# Reading a nanobody interface through its mutations

Our target is a UvrABC system protein-like sequence from flowering plants (Mesangiospermae), possibly a single domain: MAHLRNSCYGEITPSVHSNVSIAGGGGVCMMSNTWKEEQHPSFITFISSFLRANSFRLNFVPISPDLIFNCGGLSVAFIFITNWDCHDTSPIFGRVQKLKGQFANLYVVVTLPTKEQKDSFGSSYFKYGMEFGRPIFVPVQDLEMGFEKIVKIAHARGVCKRQDIVSKLKDERERSVQGMDIFLKVVTSIPGIDNHDANALNQAIGSIEAIAKASKEFILESTDLSTDKAETITRFFRDPKFYLGPKII

Our starting binder is this nanobody: QVQLVESGGGLVQAGDSLRLSCAASGLDFDDYVLGWFRQAPGREREFVASISWSGGRTYGTDSVKGRFAISRDNAKNTMYLQMNSLKPEDTAVYYCAALDLFGEGGLREYWGQGTQVTVSS

Predicted structure:
């Protein structure tokens, strides 16, 4: 557990403000000095307060994107267009193409409060933007919605990475741990499966990974389990409805 | 359920005119940016023209400039592409598209099934 804590992104920083939407972590927000100077000071105050309330440290640095978030050990870069210029749209797409080549995780958040800006963006997107792939552009109606979306994206990406790391470490621990107590606790958590059934599965198949991959027919051929129990086991590991907790966010 | 249905394609001779229509159901065109794309066999789909949801601004690719005109009739929930002075190079399947900037789940593109336009010399 200590090694997991040391390999995980930013979780050692305690949150003084326990906002439920960002609970369980925070990170670092790096903001471009140039972009900051282009914004109204009241919006920078809003950003600073919002980040602090959600356990993010804010640093002003000379970076080429407008924002970079590091959350859960994953860096996500953002271009944040706070004033869409209806008359000069091609430089924005040129900047997107350049930065897309430099940053693996890049989002373009575009604030479009007026009908004219929505029209201008939509037409430019059809003409230039579709070649970049659909998920890269995130239109929003106002500045506060835009920044809130940015933080949610960065946090969601960090949570997914952390969950993947935890899953890999869980798999390694299960392979290195031969304890029957852990095996029995996991296997008997399957509805209708008792300790006798778990022992039969251990003797015939051996590991939780192998049980998860076993066909109903193999279980029936290798154990004394009933057809109903074999069916329940295969459904438990293969039916997405049995994995009911949110795996993403 | 959103559906876009193109019509008006067909076989014509070089120099002829043709008018494509795109009718929508399950959405109100008033709220969408609309466009036309085309795809010749073995080639990538390419942008042809787009129109703002107000109808006040139109955009077209250079290869159709001055020959194609896009329009919309929001009361009929229909978009049009007037194609004049057709060339064999215009032969393609033509697709209409609608862009929802703020739909559920963010930016979303809706596409029609396509209508074939064939221009013989």
């Amino acid at each position: 557990m200590a090694h997991l804590r040391n390999s995980c992104y930013g979780e050692i920083t305690p949150s003084v403000h326990s906002n439920v939407s960002i609970a369980g972590g925070g990170g670092v927000c790096m903001m471009s000095n140039t972009w900051k100077e282009e914004q109204h000071p009241s919006f920078i105050t809003f950003i600073s307060s919002f980040l602090r309330a959600n356990s993010f440290r804010l640093n002003f640095v000379p970076i080429s994107p407008d924002l970079i978030f590091n959350c859960g050990g994953l860096s996500v870069a953002f271009i944040f267009i706070t004033n869409w210029d209806c008359h000069d749209t091609s430089p924005i797409f040129g900047r997107v193409q350049k930065l897309k080549g430099q940053f693996a995780n890049l989002y373009v958040v575009v604030t479009l409060p007026t009908k004219e800006q929505k029209d201008s963006f939509g037409s430019s997107y059809f003409k230039y933007g579709m070649e970049f792939g659909r998920p890269i552009f995130v239109p929003v109606q106002d500045l506060e919605m835009g920044f809130e979306k940015i933080v949610k994206i960065a946090h969601a990406r960090g949570v997914c990475k952390r969950q993947d790391i935890v899953s890999k470490l869980k798999d390694e621990r299960e392979r290195s741990v031969q304890g029957m107590d852990i095996f029995l606790k996991v296997v008997t958590s399957i509805p209708g499966i008792d300790n006798h059934d778990a022992n039969a599965l251990n003797q015939a198949i051996g590991s939780i990974e192998a049980i998860a991959k076993a066909s109903k027919e193999f279980i029936l051929e290798s154990t004394d389990l009933s057809t109903d129990k074999a069916e329940t086991i295969t459904r438990f590991f293969r039916d997405p409805k049995f994995y009911l907790g949110p795996k993403i966010i | 359920q959103v559906q876009l249905v193109e019509s008006g394609g067909g076989l014509v001779q070089a120099g002829d005119s043709l008018r494509l229509s795109c009718a929508a159901s399950g959405l109100d065109f008033d709220d969408y940016v609309l466009g036309w794309f085309r795809q010749a066999p073995g080639r990538e789909r390419e942008f042809v023209a787009s129109i703002s949801w107000s109808g006040g601004r139109t955009y077209g690719t250079d290869s159709v400039k001055g020959r194609f005109a896009i329009s919309r009739d929001n009361a009929k929930n229909t978009m049009y592409l007037q194609m004049n002075s057709l060339k064999p190079e215009d032969t393609a399947v033509y697709y209409c598209a609608a862009l929802d900037l703020f739909g559920e789940g963010g930016l979303r593109e809706y596409w029609g099934q396509g209508t074939q336009v064939t221009v013989s010399s």

The site combines a helical stretch of the target, from K115 to M130, with a strand from F137 to V140. The nanobody's CDR2 loop meets the charged end, around target D119. Its framework covers target F126 and M130, while CDR3 reaches across F121 and Y125 to the strand.

Numbering runs sequentially along each chain, without an antibody scheme, and mutations are always in the binder. Every complex we discuss is a computed model, so every binding outcome is a prediction rather than a measurement.

## 1. L107->Y/R108->K

We begin in CDR3, where L107 lies against target F121, Y125 and P139, and R108 has no steady contact. With both replaced, the design is predicted to bind far worse than the start. Y107 hydrogen-bonds to target Y125 but loses F121 and P139, while K108 stays unengaged. The larger ring probably fits poorly here.

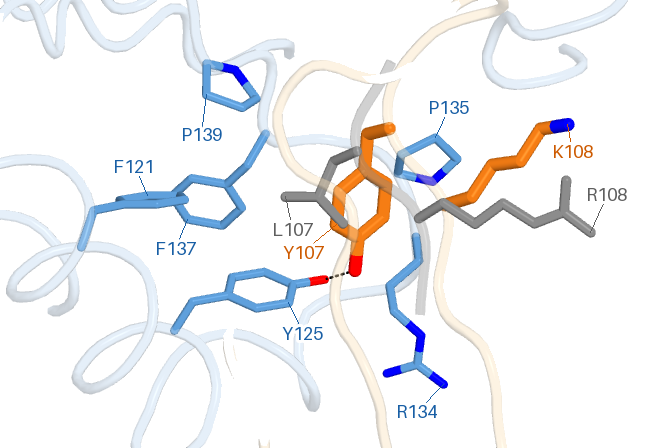
L107->Y/R108->K beside target F121, Y125 and P139, with old side chains gray, new ones orange and target residues blue. Only one of the repeated predictions is pictured each time, with dashes for its possible hydrogen bonds; the text counts only contacts that most of the models share.

## 2. S52->A

S52, in CDR2, rests against target D119. Removing its hydroxyl is predicted to be neutral, so the start remains our running best. Alanine still touches D119, which suggests the hydroxyl contributes little in this setting.

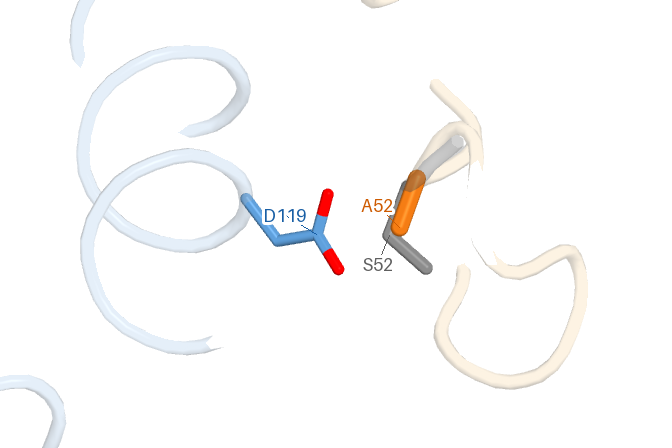
S52->A next to target D119.

## 3. S52->R/L99->R

Now arginine replaces both S52, beside target D119, and CDR3's L99, which covers target G122, Y125 and F126. The pair is expected to hurt badly. The model cannot place this binder reliably, leaving no contacts to interpret. Burying a charge among aromatic rings is one plausible cost.

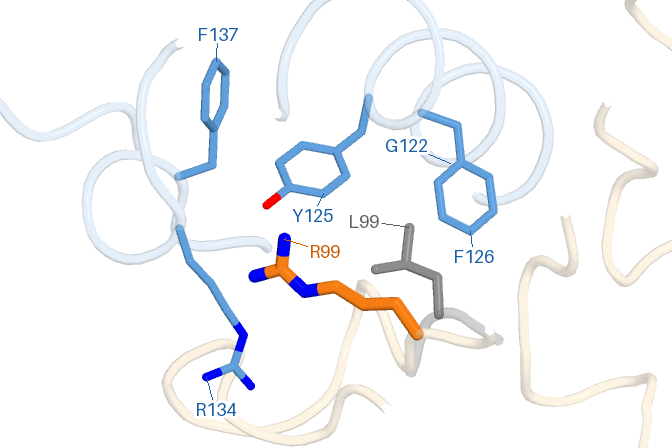
L99->R laid onto the earlier design's pose, near target G122, Y125 and F126.

## 4. G55->T

G55 sits in CDR2 without a lasting target contact. Threonine here is predicted to improve binding, and this design becomes the running best. T55 touches target K115 and hydrogen-bonds to D119. Its neighbours adjust: binder S52 gains a hydrogen bond to D119, W53 loses its backbone bond to that residue, and R57 gives up its salt bridge with target E116. A better polar network around D119 likely explains the gain.

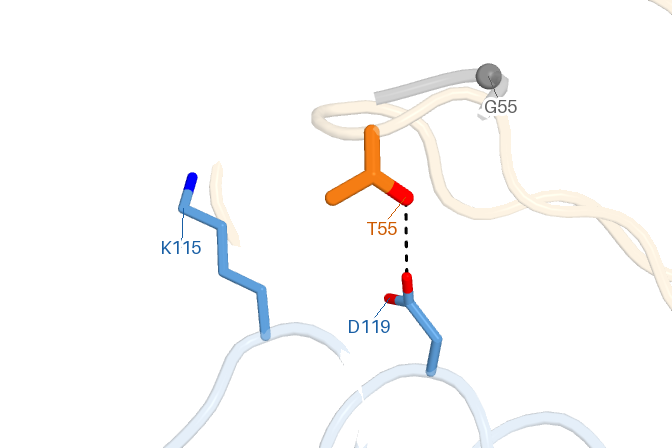
G55->T with target K115 and D119, the old binder laid onto the new pose.

## 5. D31->E/G35->F/Y59->N

In the running best, CDR1's D31 forms a salt bridge with target K118, and G35 grazes target F126. CDR2's Y59 touches target D119 and S123 and hydrogen-bonds to the S120 backbone. Changing all three is expected to reduce affinity sharply. F35 reaches F126, but E31 loses the salt bridge, N59 only brushes S123, and binder R57 lets go of E116 and D119. These losses may outweigh the added ring.

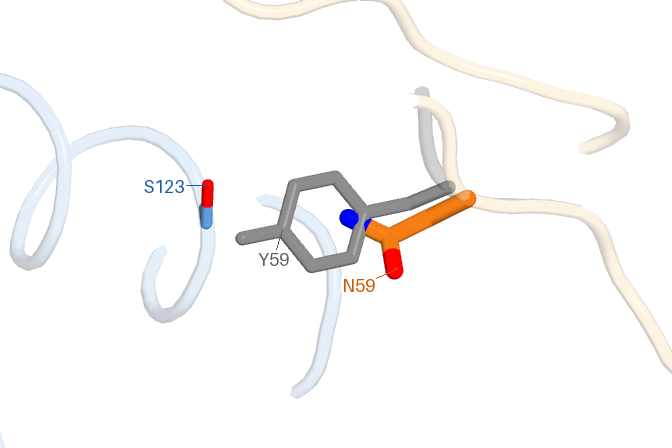
Y59->N near target S123, the old binder laid onto the new pose.

## 6. A97->Q

A97, at the base of CDR3, touches target F126. Glutamine is predicted to be deleterious. It keeps that contact, but binder L99 slips off target G122, and binder E109 no longer lies against target Y125. The longer, polar side chain may crowd its neighbours.

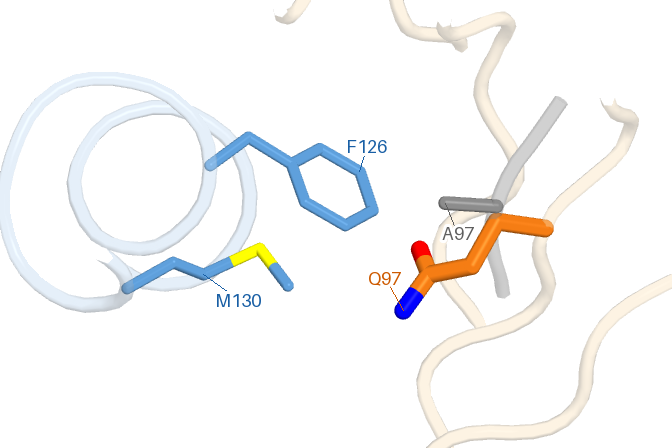
A97->Q beside target F126 and M130.

## 7. S50->Y/L101->Y/G105->A

CDR2's S50 meets target F126. In CDR3, L101 meets target K118 and F121, while G105 has no steady partner. This design is predicted to bind much worse. Both tyrosines add contacts, including hydrogen bonds from Y101 to the target backbone, but the pose shifts and binder D31 loses its salt bridge. Accommodating the rings may pull the nanobody out of register.

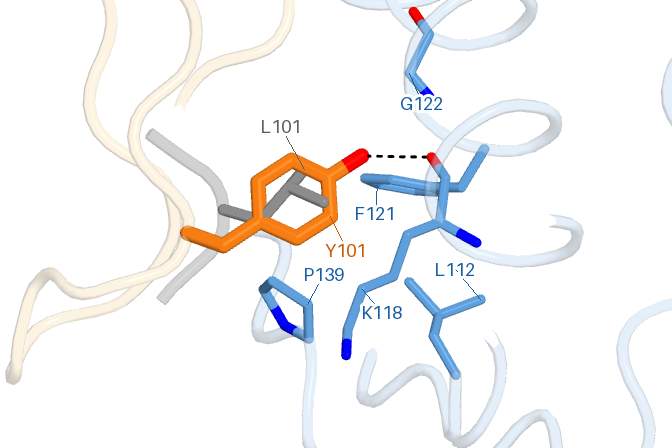
L101->Y among target K118, F121, G122 and P139.

## 8. V33->I/E109->V

V33, in CDR1, contacts target G122 and F126. E109, in CDR3, contacts target Y125 and M130 and hydrogen-bonds to the tyrosine. Together these mutations are expected to enhance affinity, and we carry both forward. I33 extends its reach to target D119, while V109 keeps only M130. Fuller packing on the helix could help, as could removing a charge beside methionine, but this design cannot separate the two.

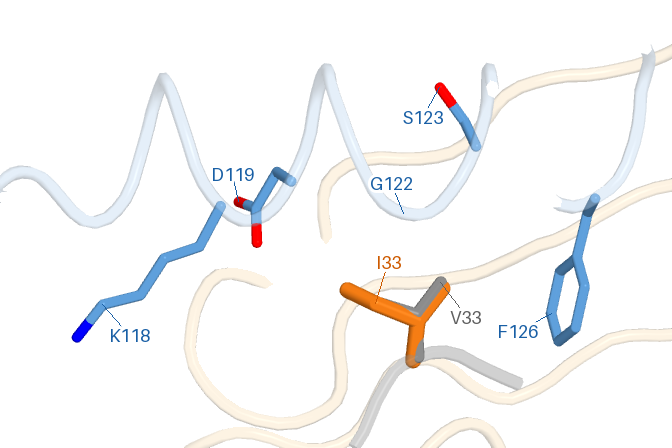
V33->I against target D119, G122 and F126.

## 9. I33->V/L99->P/L101->I

Here I33, which touches target D119, G122 and F126, returns to valine. Two leucines also change: L99, over target G122, Y125 and F126, and L101, over target K118, F121 and P139. The combination is predicted to impair binding severely. V33 keeps the same partners, but P99 retains only F126, and I101 loses F121. Proline's short reach and constrained backbone make it a likely contributor.

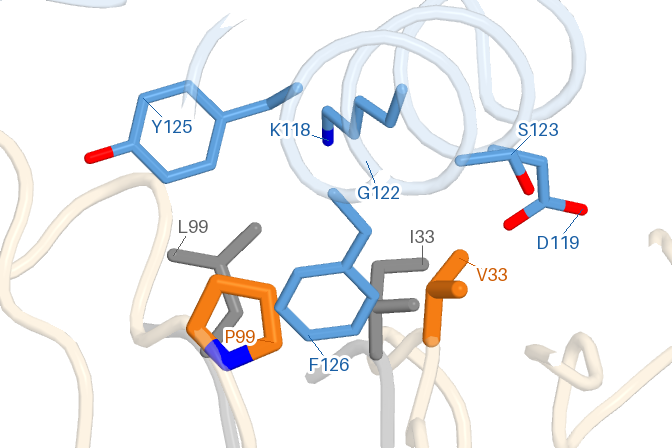
I33->V/L99->P near target D119, G122, Y125 and F126.

## 10. L107->E

Next, glutamate replaces the leucine facing target F121, Y125 and P139. This single mutation is predicted to be strongly deleterious. E107 hydrogen-bonds to Y125 and touches target F137 and P139, but loses F121. A hydrogen bond probably cannot repay the cost of stripping water from a carboxylate in this hydrophobic patch.

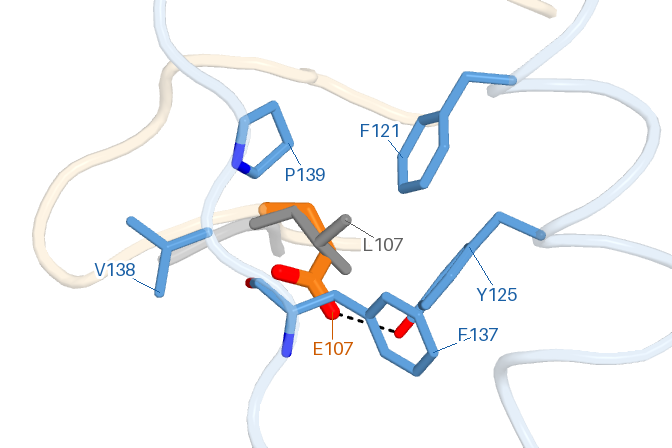
L107->E among target F121, Y125, F137 and P139.

## 11. A98->G/L99->W

CDR3's A98 only skims target F126, while L99 sits on target G122, Y125 and F126. Substituting glycine and tryptophan is expected to reduce affinity greatly. No dependable binding arrangement emerges, so contacts cannot tell us why. Tryptophan may be too large, and glycine may loosen the loop.

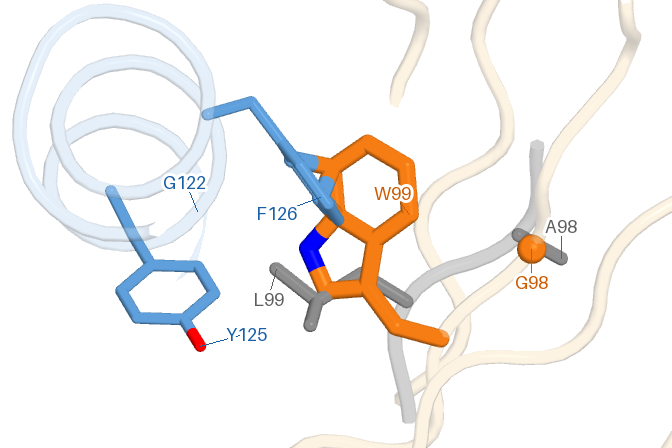
A98->G/L99->W with target G122, Y125 and F126.

## 12. Y59->N/G106->A

Y59 now leans on target D119 and S123, and CDR3's G106 makes no steady contact. Predicted binding is essentially unchanged by this pair, and we keep neither mutation. N59 still meets S123, and A106 lightly touches target I136 and F137. This suggests that Y59->N alone does not explain design 5, although the backgrounds differ.

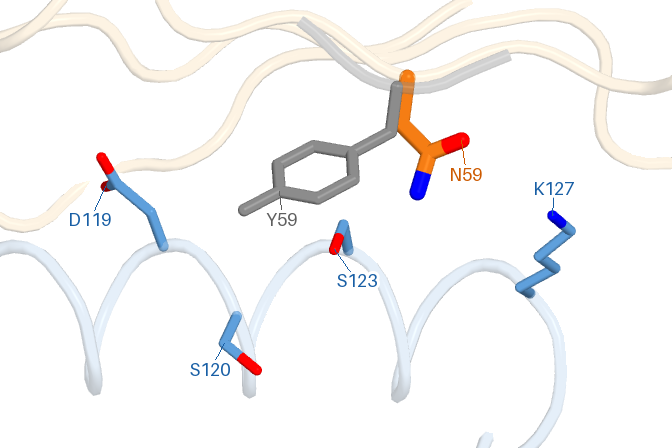
Y59->N near target D119, S120, S123 and K127.

## 13. I33->S

I33 spans target D119, G122 and F126. Shrinking it to serine is expected to hurt. S33 hardly reaches G122 and F126, and binder R57 loses its salt bridge with D119. Hydrophobic bulk here seems both to cover the helix and to support CDR2.

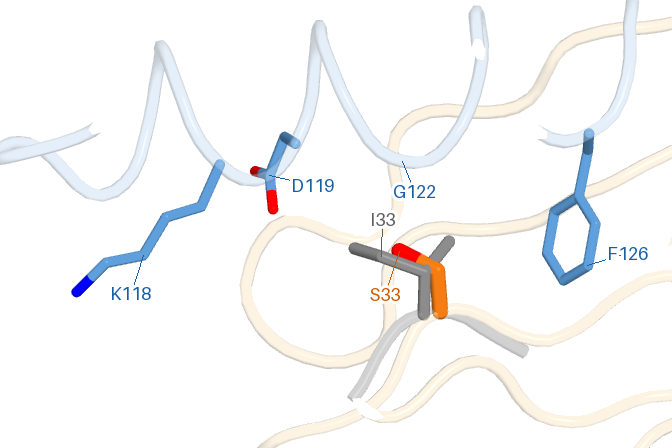
I33->S beside target D119, G122 and F126.

## 14. T55->R/G106->S

T55 touches target K115 and hydrogen-bonds to D119, whereas G106 has no regular partner. With both mutated, the nanobody is predicted to bind worse. Neither new residue holds on to the target, and the salt bridge from binder D31 to target K118 disappears. Losing threonine's short-range hydrogen bond is a likely cause.

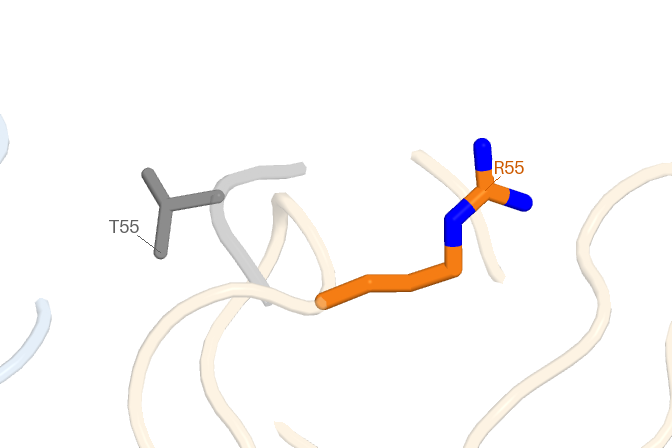
T55->R, the old binder laid onto the new pose, with no target residue close enough to draw.

## 15. F29->S

F29 belongs to CDR1 and makes no sustained contact with the target. Serine is predicted to be neutral, so the running best stands. S29 is equally unengaged, which may explain the tolerance. Binder I33 and Y59 lose touch with target D119 at no apparent cost.

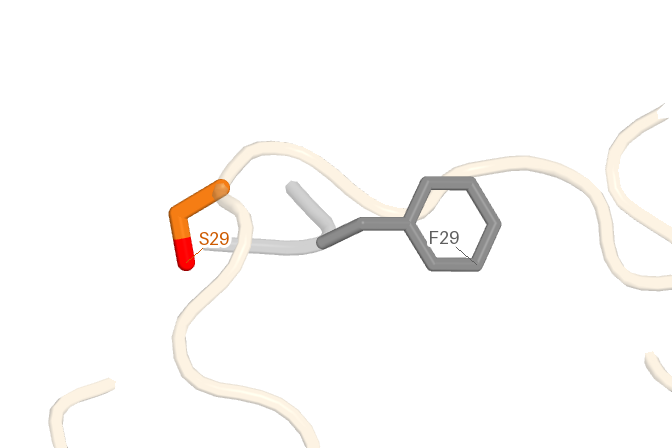
F29->S, the old binder laid onto the new pose, with no target residue near enough to show.

## 16. F29->S/D100->E/L107->V

Neither F29 nor CDR3's D100 steadily contacts the target, while L107 covers target F121, Y125 and P139. This trio is predicted to be beneficial, and all three mutations enter the running best. V107 keeps leucine's partners and adds target F137, including a hydrogen bond between their backbones. Binder Y59 also gains a hydrogen bond to target K127.

The shorter valine may let CDR3 settle against the target strand. S29 and E100 have no steady contacts, but we cannot exclude effects on loop shape.

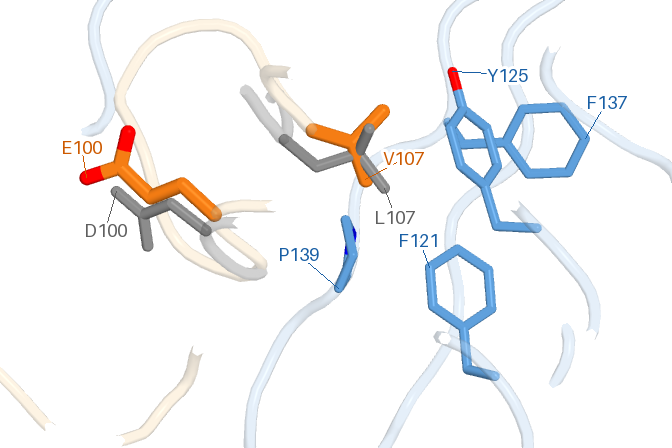
D100->E/L107->V with target F121, Y125, F137 and P139.

## 17. Y59->R/L99->F/G106->E

Y59 contacts target S123 and K127, L99 covers target G122, Y125 and F126, and G106 brushes target I136 through V138. Replacing them is predicted to impair binding heavily. E106 gains a salt bridge with target R134, but R59 brings positive charge close to K127. F99 reaches target F121, while binder V107 loses that contact and A97 loses F126. Repulsion and crowding may both contribute.

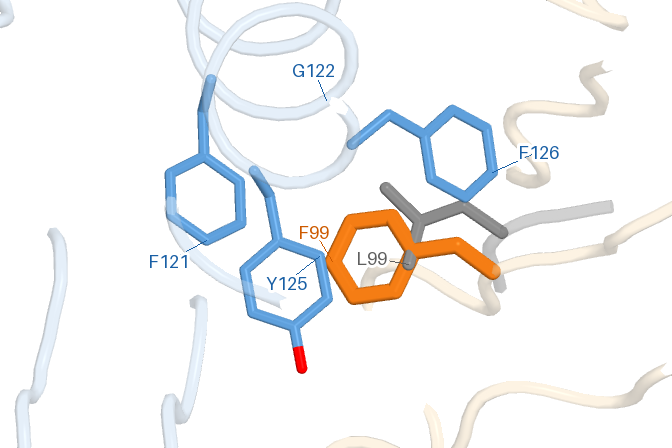
L99->F among target F121, G122, Y125 and F126.

## The resulting nanobody

Design 16 is our overall best and is predicted to bind far better than the start, with a confidently modelled interface. It carries F29->S/V33->I/G55->T/D100->E/L107->V/E109->V.

Its sequence is: QVQLVESGGGLVQAGDSLRLSCAASGLDSDDYILGWFRQAPGREREFVASISWSTGRTYGTDSVKGRFAISRDNAKNTMYLQMNSLKPEDTAVYYCAALELFGEGGVRVYWGQGTQVTVSS

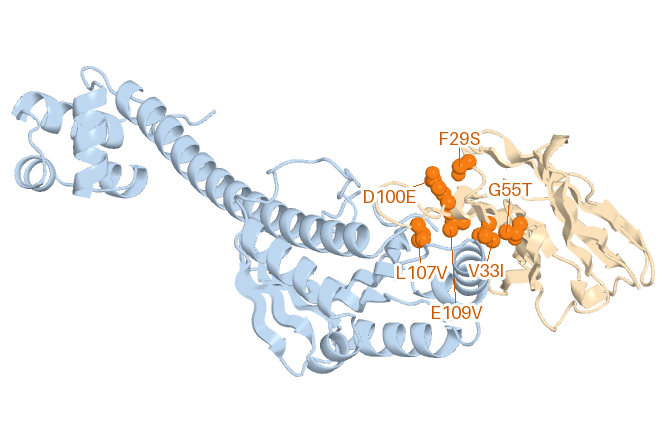
The whole final complex, with the target pale blue, the binder pale orange and side chains that differ from the start as orange spheres.

## What this target wants

The predictions favor a closely fitted hydrophobic surface over target F121, Y125, F126 and M130. Binder I33, A97, L99, L101 and V109 supply it, together with framework F37, F47 and W111. Position 33 benefits from aliphatic bulk, and 97 does better as alanine than as glutamine. Every design that replaces L99 or L101 is predicted to bind far worse, though each also carries other mutations.

At the target strand, the models favor a compact aliphatic residue at binder position 107, where valine comes with backbone pairing to target F137. Binder F102 covers target P139 through Q141 alongside it.

At the charged end, they favor binder S52, T55 and R57 gathered around target D119, with D31 paired to target K118. Threonine at 55 has the clearest support, since its predicted gain comes from a single mutation.

Finally, the predictions argue against charge or larger rings at binder positions 99 and 107, and possibly against positive charge beside target K127. A new hydrogen bond or salt bridge is not expected to help when it comes at the expense of the surrounding fit.